The starting design is a 120-residue nanobody that lies against a largely helical face of a bacterial DUF4398 domain-containing protein.

Target sequence: MDRLVALAVVAVSLGACGGMSREAARREVQQLTVLYQENRPKFVVQKQEMIQAKSCERATALRAAADELVKEAAMSPSKDDTLTLVQMELNQAAKECRAK

Starting nanobody: EVQLAESGGGLVEPGGSLRLSCAASGRTSSIDYMGWGRQAPGKQRELVATISNDGRKIYVDSVKGRFTISRDNAKNTVYLQMNSLKPEDTAVYYCNAFSLGDSPDDPNSWGQGTQVTVSS

Co-folded model of the target and the binder:
Amino acid sequence: MDRLVALAVVAVSLGACGGMSREAARREVQQLTVLYQENRPKFVVQKQEMIQAKSCERATALRAAADELVKEAAMSPSKDDTLTLVQMELNQAAKECRAK
Amino acid sequence: EVQLAESGGGLVEPGGSLRLSCAASGRTSSIDYMGWGRQAPGKQRELVATISNDGRKIYVDSVKGRFTISRDNAKNTVYLQMNSLKPEDTAVYYCNAFSLGDSPDDPNSWGQGTQVTVSS
């Protein structure tokens, strides 16, 4: 029940070291969109952590996922506004990370 | 590649108004969005308002109903009309132009900033 089954799942996940899956990135963007609306200071801290990270892979993956989600949500303009702001923030974070 | 020039900042009393302008020059053909961010003393920069090439306007909740963004595409100029100003709007306001493209050459440019101070 609480055996090493959890470790087997973790071991599979570690096979993609350094990369964030598309589905995980999309889920995280949705969580960041809620955070942007409900706790803007905490969102800003996470953005700065992405900019200052040694690898820009997380910021790049989240930017790509946000781009996908914005395109999918295009037919709901009022629902898009916060997600589009998050897309812009992640675009800026990825570009700032790469520029350092 | 893209140069941004802001103007219109100043000192104003609470409840007052200011209009910011930002002219873009250089390689402006790839810009997808223009907009404004701000950075208050001791705080991190935050987006305020943005406008797309086709005129879609987006605002953060803290400024909705008080700020209006507009764009003159012939002049590559974006404006921010700020009404009902509050002390918490005090910040350096930065113009921004960026592209949603993935290319390393796609712009994400910020201006030098213009100070807005709302104080009695």

All structures and binding outcomes here are computed predictions, not measurements. Residues are numbered sequentially along each chain, without an antibody numbering scheme.

The binder's Tyr33, Leu47, Thr50 and Phe98 gather around target Met88. From CDR2, Ile58 rests on target Asp81, Thr84 and Leu85, and Arg56 hydrogen-bonds to that threonine. Framework residues Glu46 and Asp61 pair with target Arg40 and Gln37, respectively, while CDR3 reaches target Arg63, Gln87 and Lys95. Each variant carries mutations in the best binder so far, called the parent.

## Variant 1: Y33T

In the computational screen, Y33T is predicted to weaken binding greatly. The parent's Tyr33, in CDR1, lies against target Met88, whereas the threonine variant cannot be placed reliably. An aromatic ring offers methionine a broad surface, which short threonine probably cannot supply. Tyr33 stays.

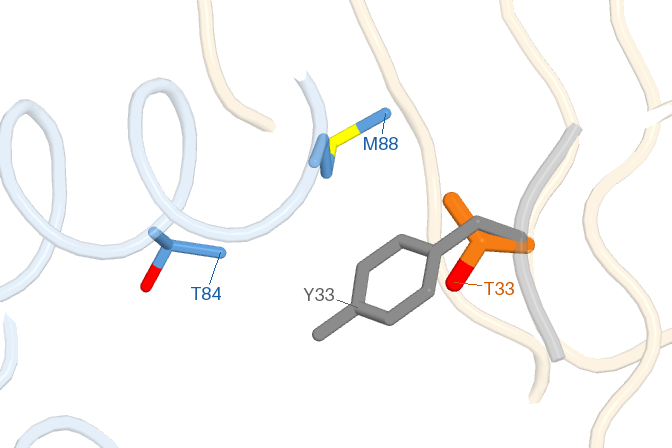
Y33T laid onto the parent's pose, with the old side chain gray, the new one orange, and target Thr84 and Met88 blue. The close-ups each come from a single predicted structure, whose polar contacts are dashed; the discussion ignores those that don't recur across predictions.

## Variant 2: R56T, G101D, N108E

When R56T, G101D and N108E are applied, binding is expected to weaken. The pose shifts, and binder residue 56 trades its hydrogen bond to target Thr84 for one to Lys79. In CDR3, Asp101 finds no steady partner, while Glu108 meets target Lys95 but sits near the like charge of target Glu96. Hydrogen bonds to target Gln37 and Lys95 disappear. Repulsion may contribute, but no single mutation can be blamed, and none is kept.

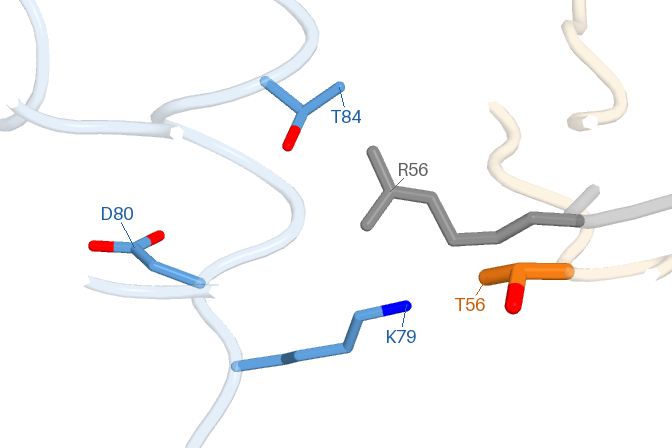
R56T beside target Lys79, Asp80 and Thr84.

## Variant 3: I58F

I58F pushes predicted binding sharply downward. The parent's Ile58 fits against target Asp81, Thr84 and Leu85, but with phenylalanine no dependable pose emerges. Both side chains are hydrophobic, so the likely difficulty is the size and shape of the ring. The mutation is dropped.

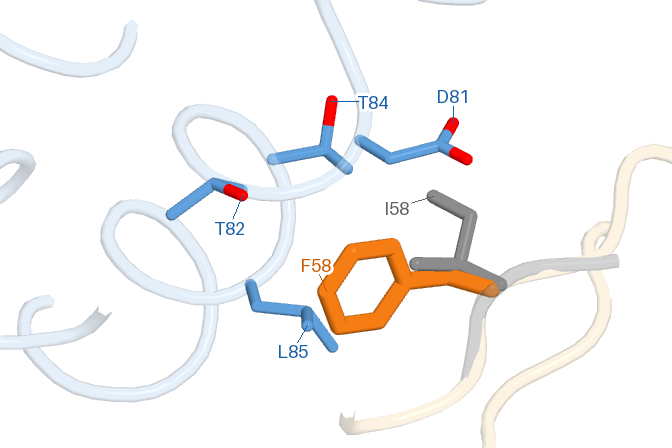
I58F laid onto the parent's pose, near target Asp81, Thr84 and Leu85.

## Variant 4: T50I

For the T50I variant, the modelled interface binds far worse. Thr50 of CDR2 touches target Met88 in the parent, and the variant has no convincing placement. Isoleucine adds bulk and removes a hydroxyl, a change these particular surroundings may not accommodate. The parent stands.

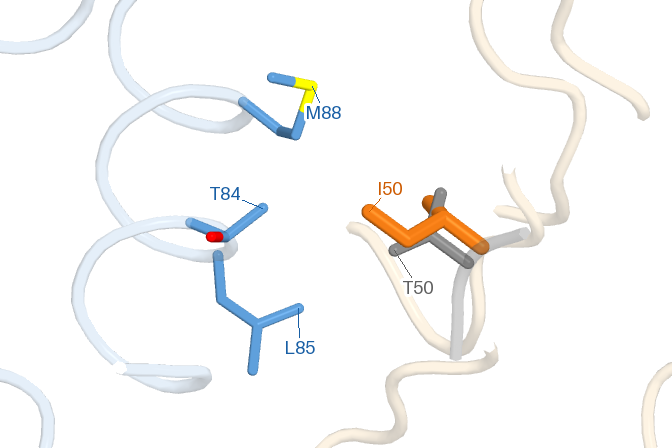
T50I beside target Thr84, Leu85 and Met88.

## Variant 5: Y59D

The model predicts that Y59D weakens the interface. Tyr59 of CDR2 only grazes target Leu85, and aspartate makes no lasting contact. Binder Tyr33 and Val60 gain packing on target Thr84 and Arg40, respectively, but binder Asp61 loses its hydrogen bond to target Gln37. The effect seems indirect, perhaps through tyrosine's support of neighbouring residues. Tyr59 is retained.

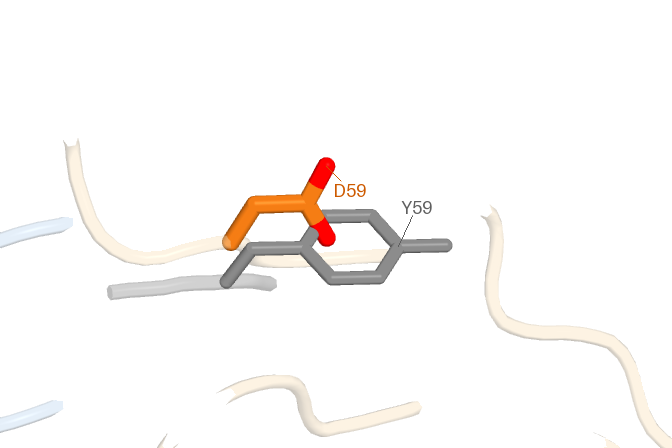
Y59D, with no target residue close enough to be drawn.

## Variant 6: I58Y

On the computed evidence, I58Y is a large loss for binding. Isoleucine's packing against target Asp81, Thr84 and Leu85 gives way to an uncertain pose, as with phenylalanine. Together, the two results suggest too little room here for an aromatic ring. Ile58 stays.

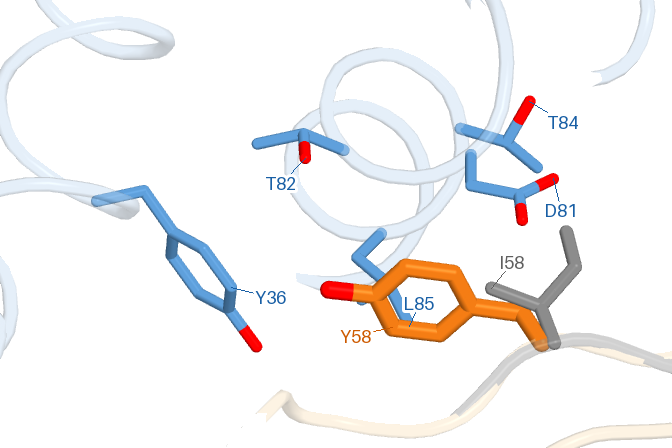
I58Y laid onto the parent's pose, near target Tyr36, Asp81, Thr84 and Leu85.

## Variant 7: R56Y, I58T, F98Q

In the screen, R56Y, I58T and F98Q together are predicted to leave binding about the same. Binder Tyr56 leans on target Lys79 and hydrogen-bonds to Asp81, replacing arginine's bond to Thr84. Binder Thr58, branched like isoleucine, keeps the same partners. In CDR3, Gln98 preserves packing on target Met88 and adds hydrogen bonds to its backbone and to target Asn91.

Further backbone hydrogen bonds appear, but binder Thr50 leaves Met88. New polar contacts must repay the cost of displacing water, which may explain the lack of a net gain. The parent is unchanged.

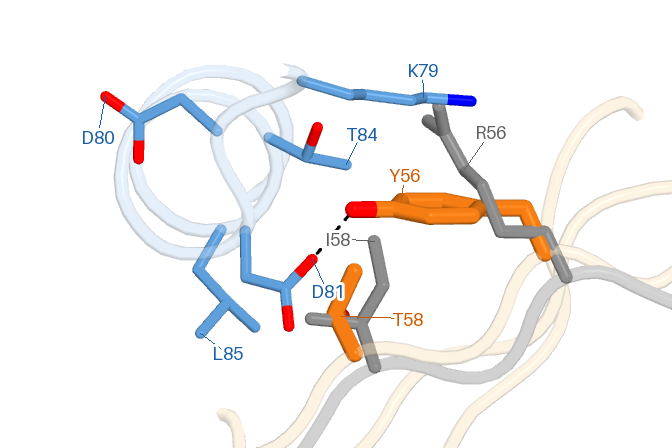
I58T and R56Y beside target Lys79, Asp81, Thr84 and Leu85.

## Variant 8: G101E

With G101E applied, binding is expected to strengthen. Gly101 of CDR3 brushes target Lys95, and glutamate has no steady partner, so direct contacts do not explain the gain. Elsewhere, binder Tyr33 moves from target Met88 to Thr84, and binder Leu47 and Val60 pick up target Leu85 and Arg40, respectively. Binder Ser99 and Leu100 release target Lys95 and Gln87. Replacing flexible glycine may change how the loop settles. This variant becomes the parent.

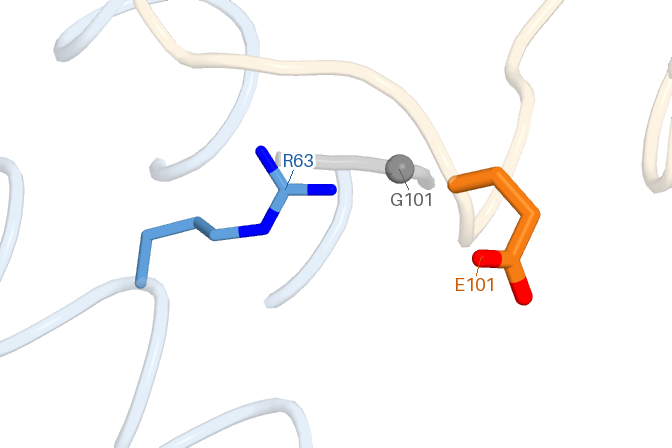
G101E shown with target Arg63.

## Variant 9: F98Y, S99D, D106L

Together, F98Y, S99D and D106L drive predicted binding far downward. Binder Tyr98 keeps phenylalanine's contacts with target Gln87, Met88 and Asn91, while binder residues 99 and 106 lose faint contacts with target Arg63 and Lys95. Although binder Tyr33 regains Met88, CDR3's Pro104 leaves target Arg98, and its Asn108 leaves target Gln92 and Lys95. A disturbed loop is plausible, though the responsible mutation is unknown. All three are discarded.

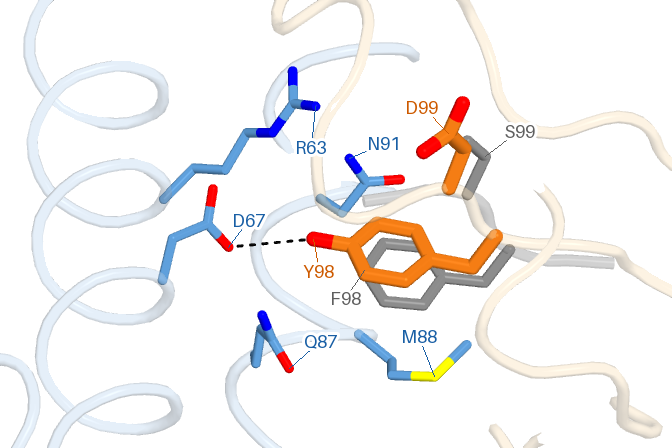
F98Y and S99D near target Arg63, Gln87, Met88 and Asn91.

## Variant 10: T50I, N96S, S99W

For the variant with T50I, N96S and S99W, the modelled interface binds better. Binder Ile50 meets target Leu85, where threonine met Met88. In CDR3, Ser96 keeps asparagine's slight contact with target Gln92 but not Met88, and Trp99 skims target Asn91 as well as Arg63. Binder Tyr33 returns to Met88, binder Leu47 gains a backbone hydrogen bond to target Glu89, and binder Phe98 leaves target Gln87.

T50I alone was strongly disfavoured in the starting design, so its effect appears to depend on context. The smaller Ser96 might make room, but no variant isolates this. All three mutations join G101E in the new parent.

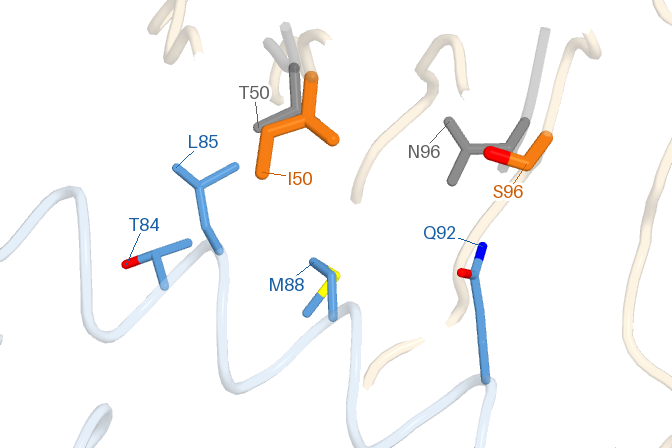
T50I and N96S near target Thr84, Leu85, Met88 and Gln92.

## Variant 11: F98V

The model predicts that F98V strengthens the interface. The parent's Phe98 spans target Met88, Asn91 and Gln92, whereas valine touches only Met88. Contacts alone do not explain the gain, but a compact hydrophobic group may preserve the useful packing while fitting more easily against the helix. F98V is carried forward.

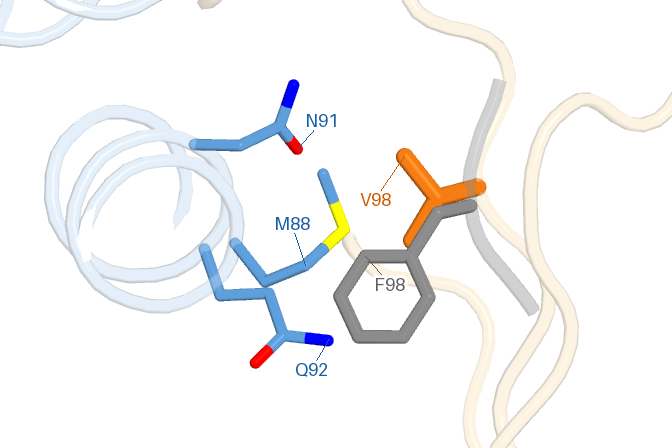
F98V beside target Met88, Asn91 and Gln92.

## Variant 12: P104T

As computed, P104T is a heavy loss for binding. Pro104 of CDR3 nestles against target Thr60, Arg63 and Arg98, and threonine holds none of them. Binder Asp102 also loses its bonds to target Arg63 and Lys95, and binder Asn108 its bond to the backbone of target Gln92. Proline's rigid ring probably both packs and organizes the loop, and it stays.

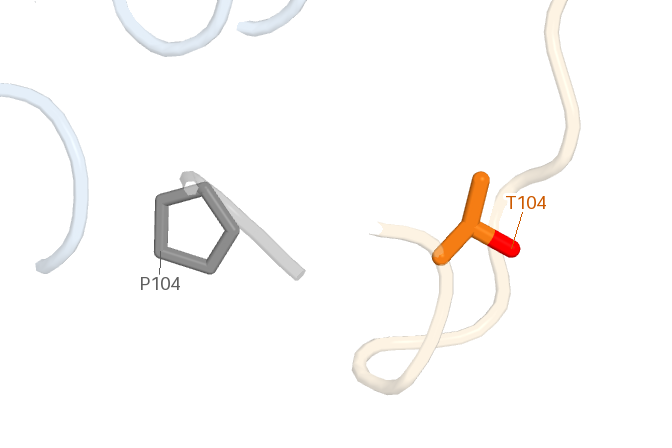
P104T with the parent laid onto the new pose, and no target residue near enough to be drawn.

## Variant 13: Y33S

In the screen, Y33S is predicted to weaken binding severely. Binder Tyr33 covers target Thr84 and Met88, but serine keeps no stable contact, and the pose shifts. New contacts form, including a salt bridge from binder Arg45 to target Glu96, while hydrogen bonds to target Gln37, Arg40 and Arg63 break. As with Y33T, a small hydroxyl side chain seems unable to replace the ring. The parent stands.

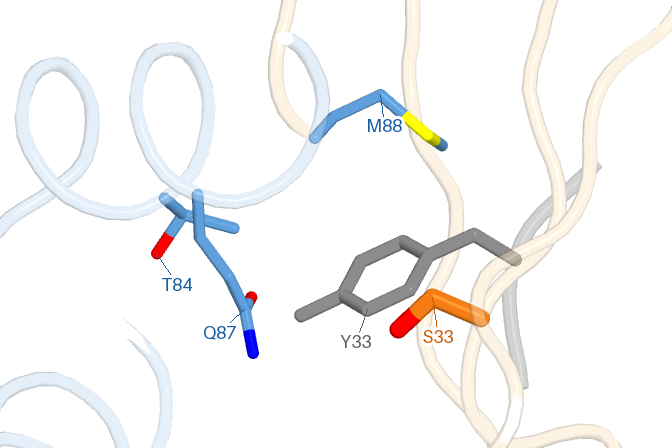
Y33S near target Thr84, Gln87 and Met88.

## Variant 14: Y59F, S96T, D102L

When Y59F, S96T and D102L are applied, binding is expected to fall steeply. No reliable pose remains. The parent's Tyr59 and Ser96 hardly reach the target, whereas its Asp102 makes a backbone hydrogen bond to target Arg63 and a salt bridge with target Lys95. Losing that charge is a natural suspect, but the other mutations cannot be cleared. None is kept.

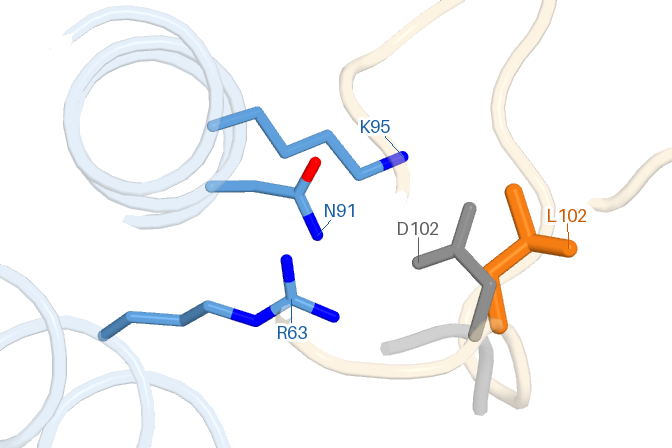
D102L laid onto the parent's pose, near target Arg63, Asn91 and Lys95.

## Variant 15: S96V

S96V sends predicted binding sharply downward. Valine loses serine's light contact with target Gln92, and binder Ser62 loses its hydrogen bond to target Arg40. These small changes hardly explain so large an effect, though a branched, nonpolar side chain may disturb the binder's own packing. Ser96 is retained.

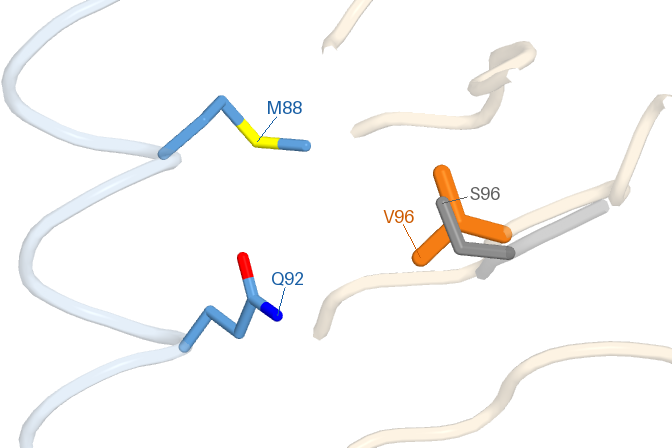
S96V near target Met88 and Gln92.

## Variant 16: I50S

For the I50S variant, modelled binding is far worse. In this parent, Ile50 lies across target Leu85 and Met88, while the serine variant has no trustworthy placement. Small, polar serine probably leaves this hydrophobic patch poorly covered. Ile50 stays.

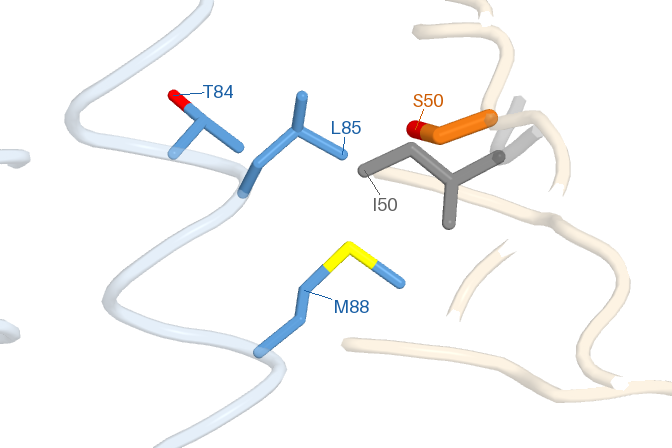
I50S beside target Thr84, Leu85 and Met88.

## Variant 17: N108L

The model predicts that N108L greatly weakens the interface. Asn108 of CDR3 rests against target Gln92 and Lys95 and hydrogen-bonds to the Gln92 backbone. Leucine contacts target Asn91 and Gln92 and makes a backbone hydrogen bond to Lys95, but its side chain cannot replace the amide's bond. Binder Tyr33 also leaves target Met88, and binder Glu46 and Val60 release target Arg40, suggesting that asparagine helps align the wider interface. The mutation is dropped.

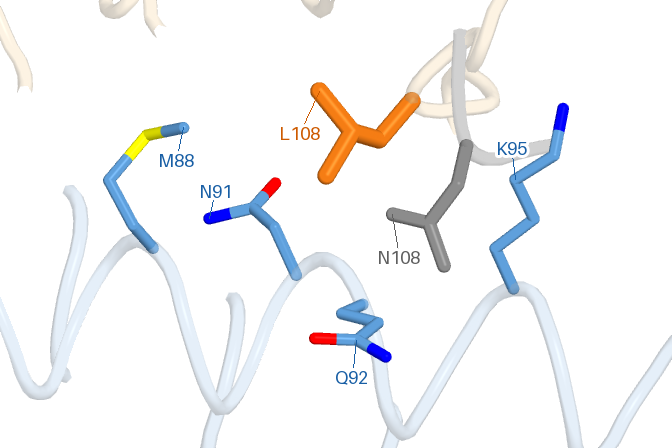
N108L with the parent laid onto the new pose, near target Asn91, Gln92 and Lys95.

## The resulting design

The best design overall is variant 11, carrying T50I, N96S, F98V, S99W and G101E. Its interface is modelled with confidence, and its predicted binding is far better than that of the start.

Final sequence: EVQLAESGGGLVEPGGSLRLSCAASGRTSSIDYMGWGRQAPGKQRELVAIISNDGRKIYVDSVKGRFTISRDNAKNTVYLQMNSLKPEDTAVYYCSAVWLEDSPDDPNSWGQGTQVTVSS

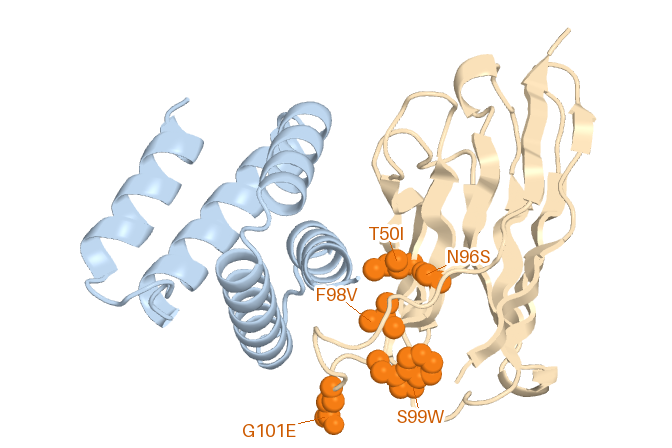
The final complex, with the target pale blue, the binder pale orange, and side chains that differ from the start as orange spheres.

The predictions favour a closely fitted hydrophobic surface over target Thr84, Leu85 and Met88. The binder supplies an aromatic ring at 33, leucine at 47, and compact branched side chains at 58 and 98. Isoleucine suits position 50 in the company of binder Ser96, Trp99 and Glu101, though not as a lone change to the start.

Around this centre, they favour complementary charges and hydrogen bonds. In CDR3, acidic Asp102 and Asp105 pair with target Lys95 and Arg98, Pro104 lies against target Thr60, Arg63 and Arg98, and Asn108 bonds to the backbone of target Gln92. From the framework, Glu46 and Ser62 hold target Arg40, and Asp61 holds target Gln37.

The binder changes to avoid, according to these predictions, are small polar residues at 33, serine at 50, aromatic rings at 58, aspartate at 59, valine at 96, threonine at 104 and leucine at 108.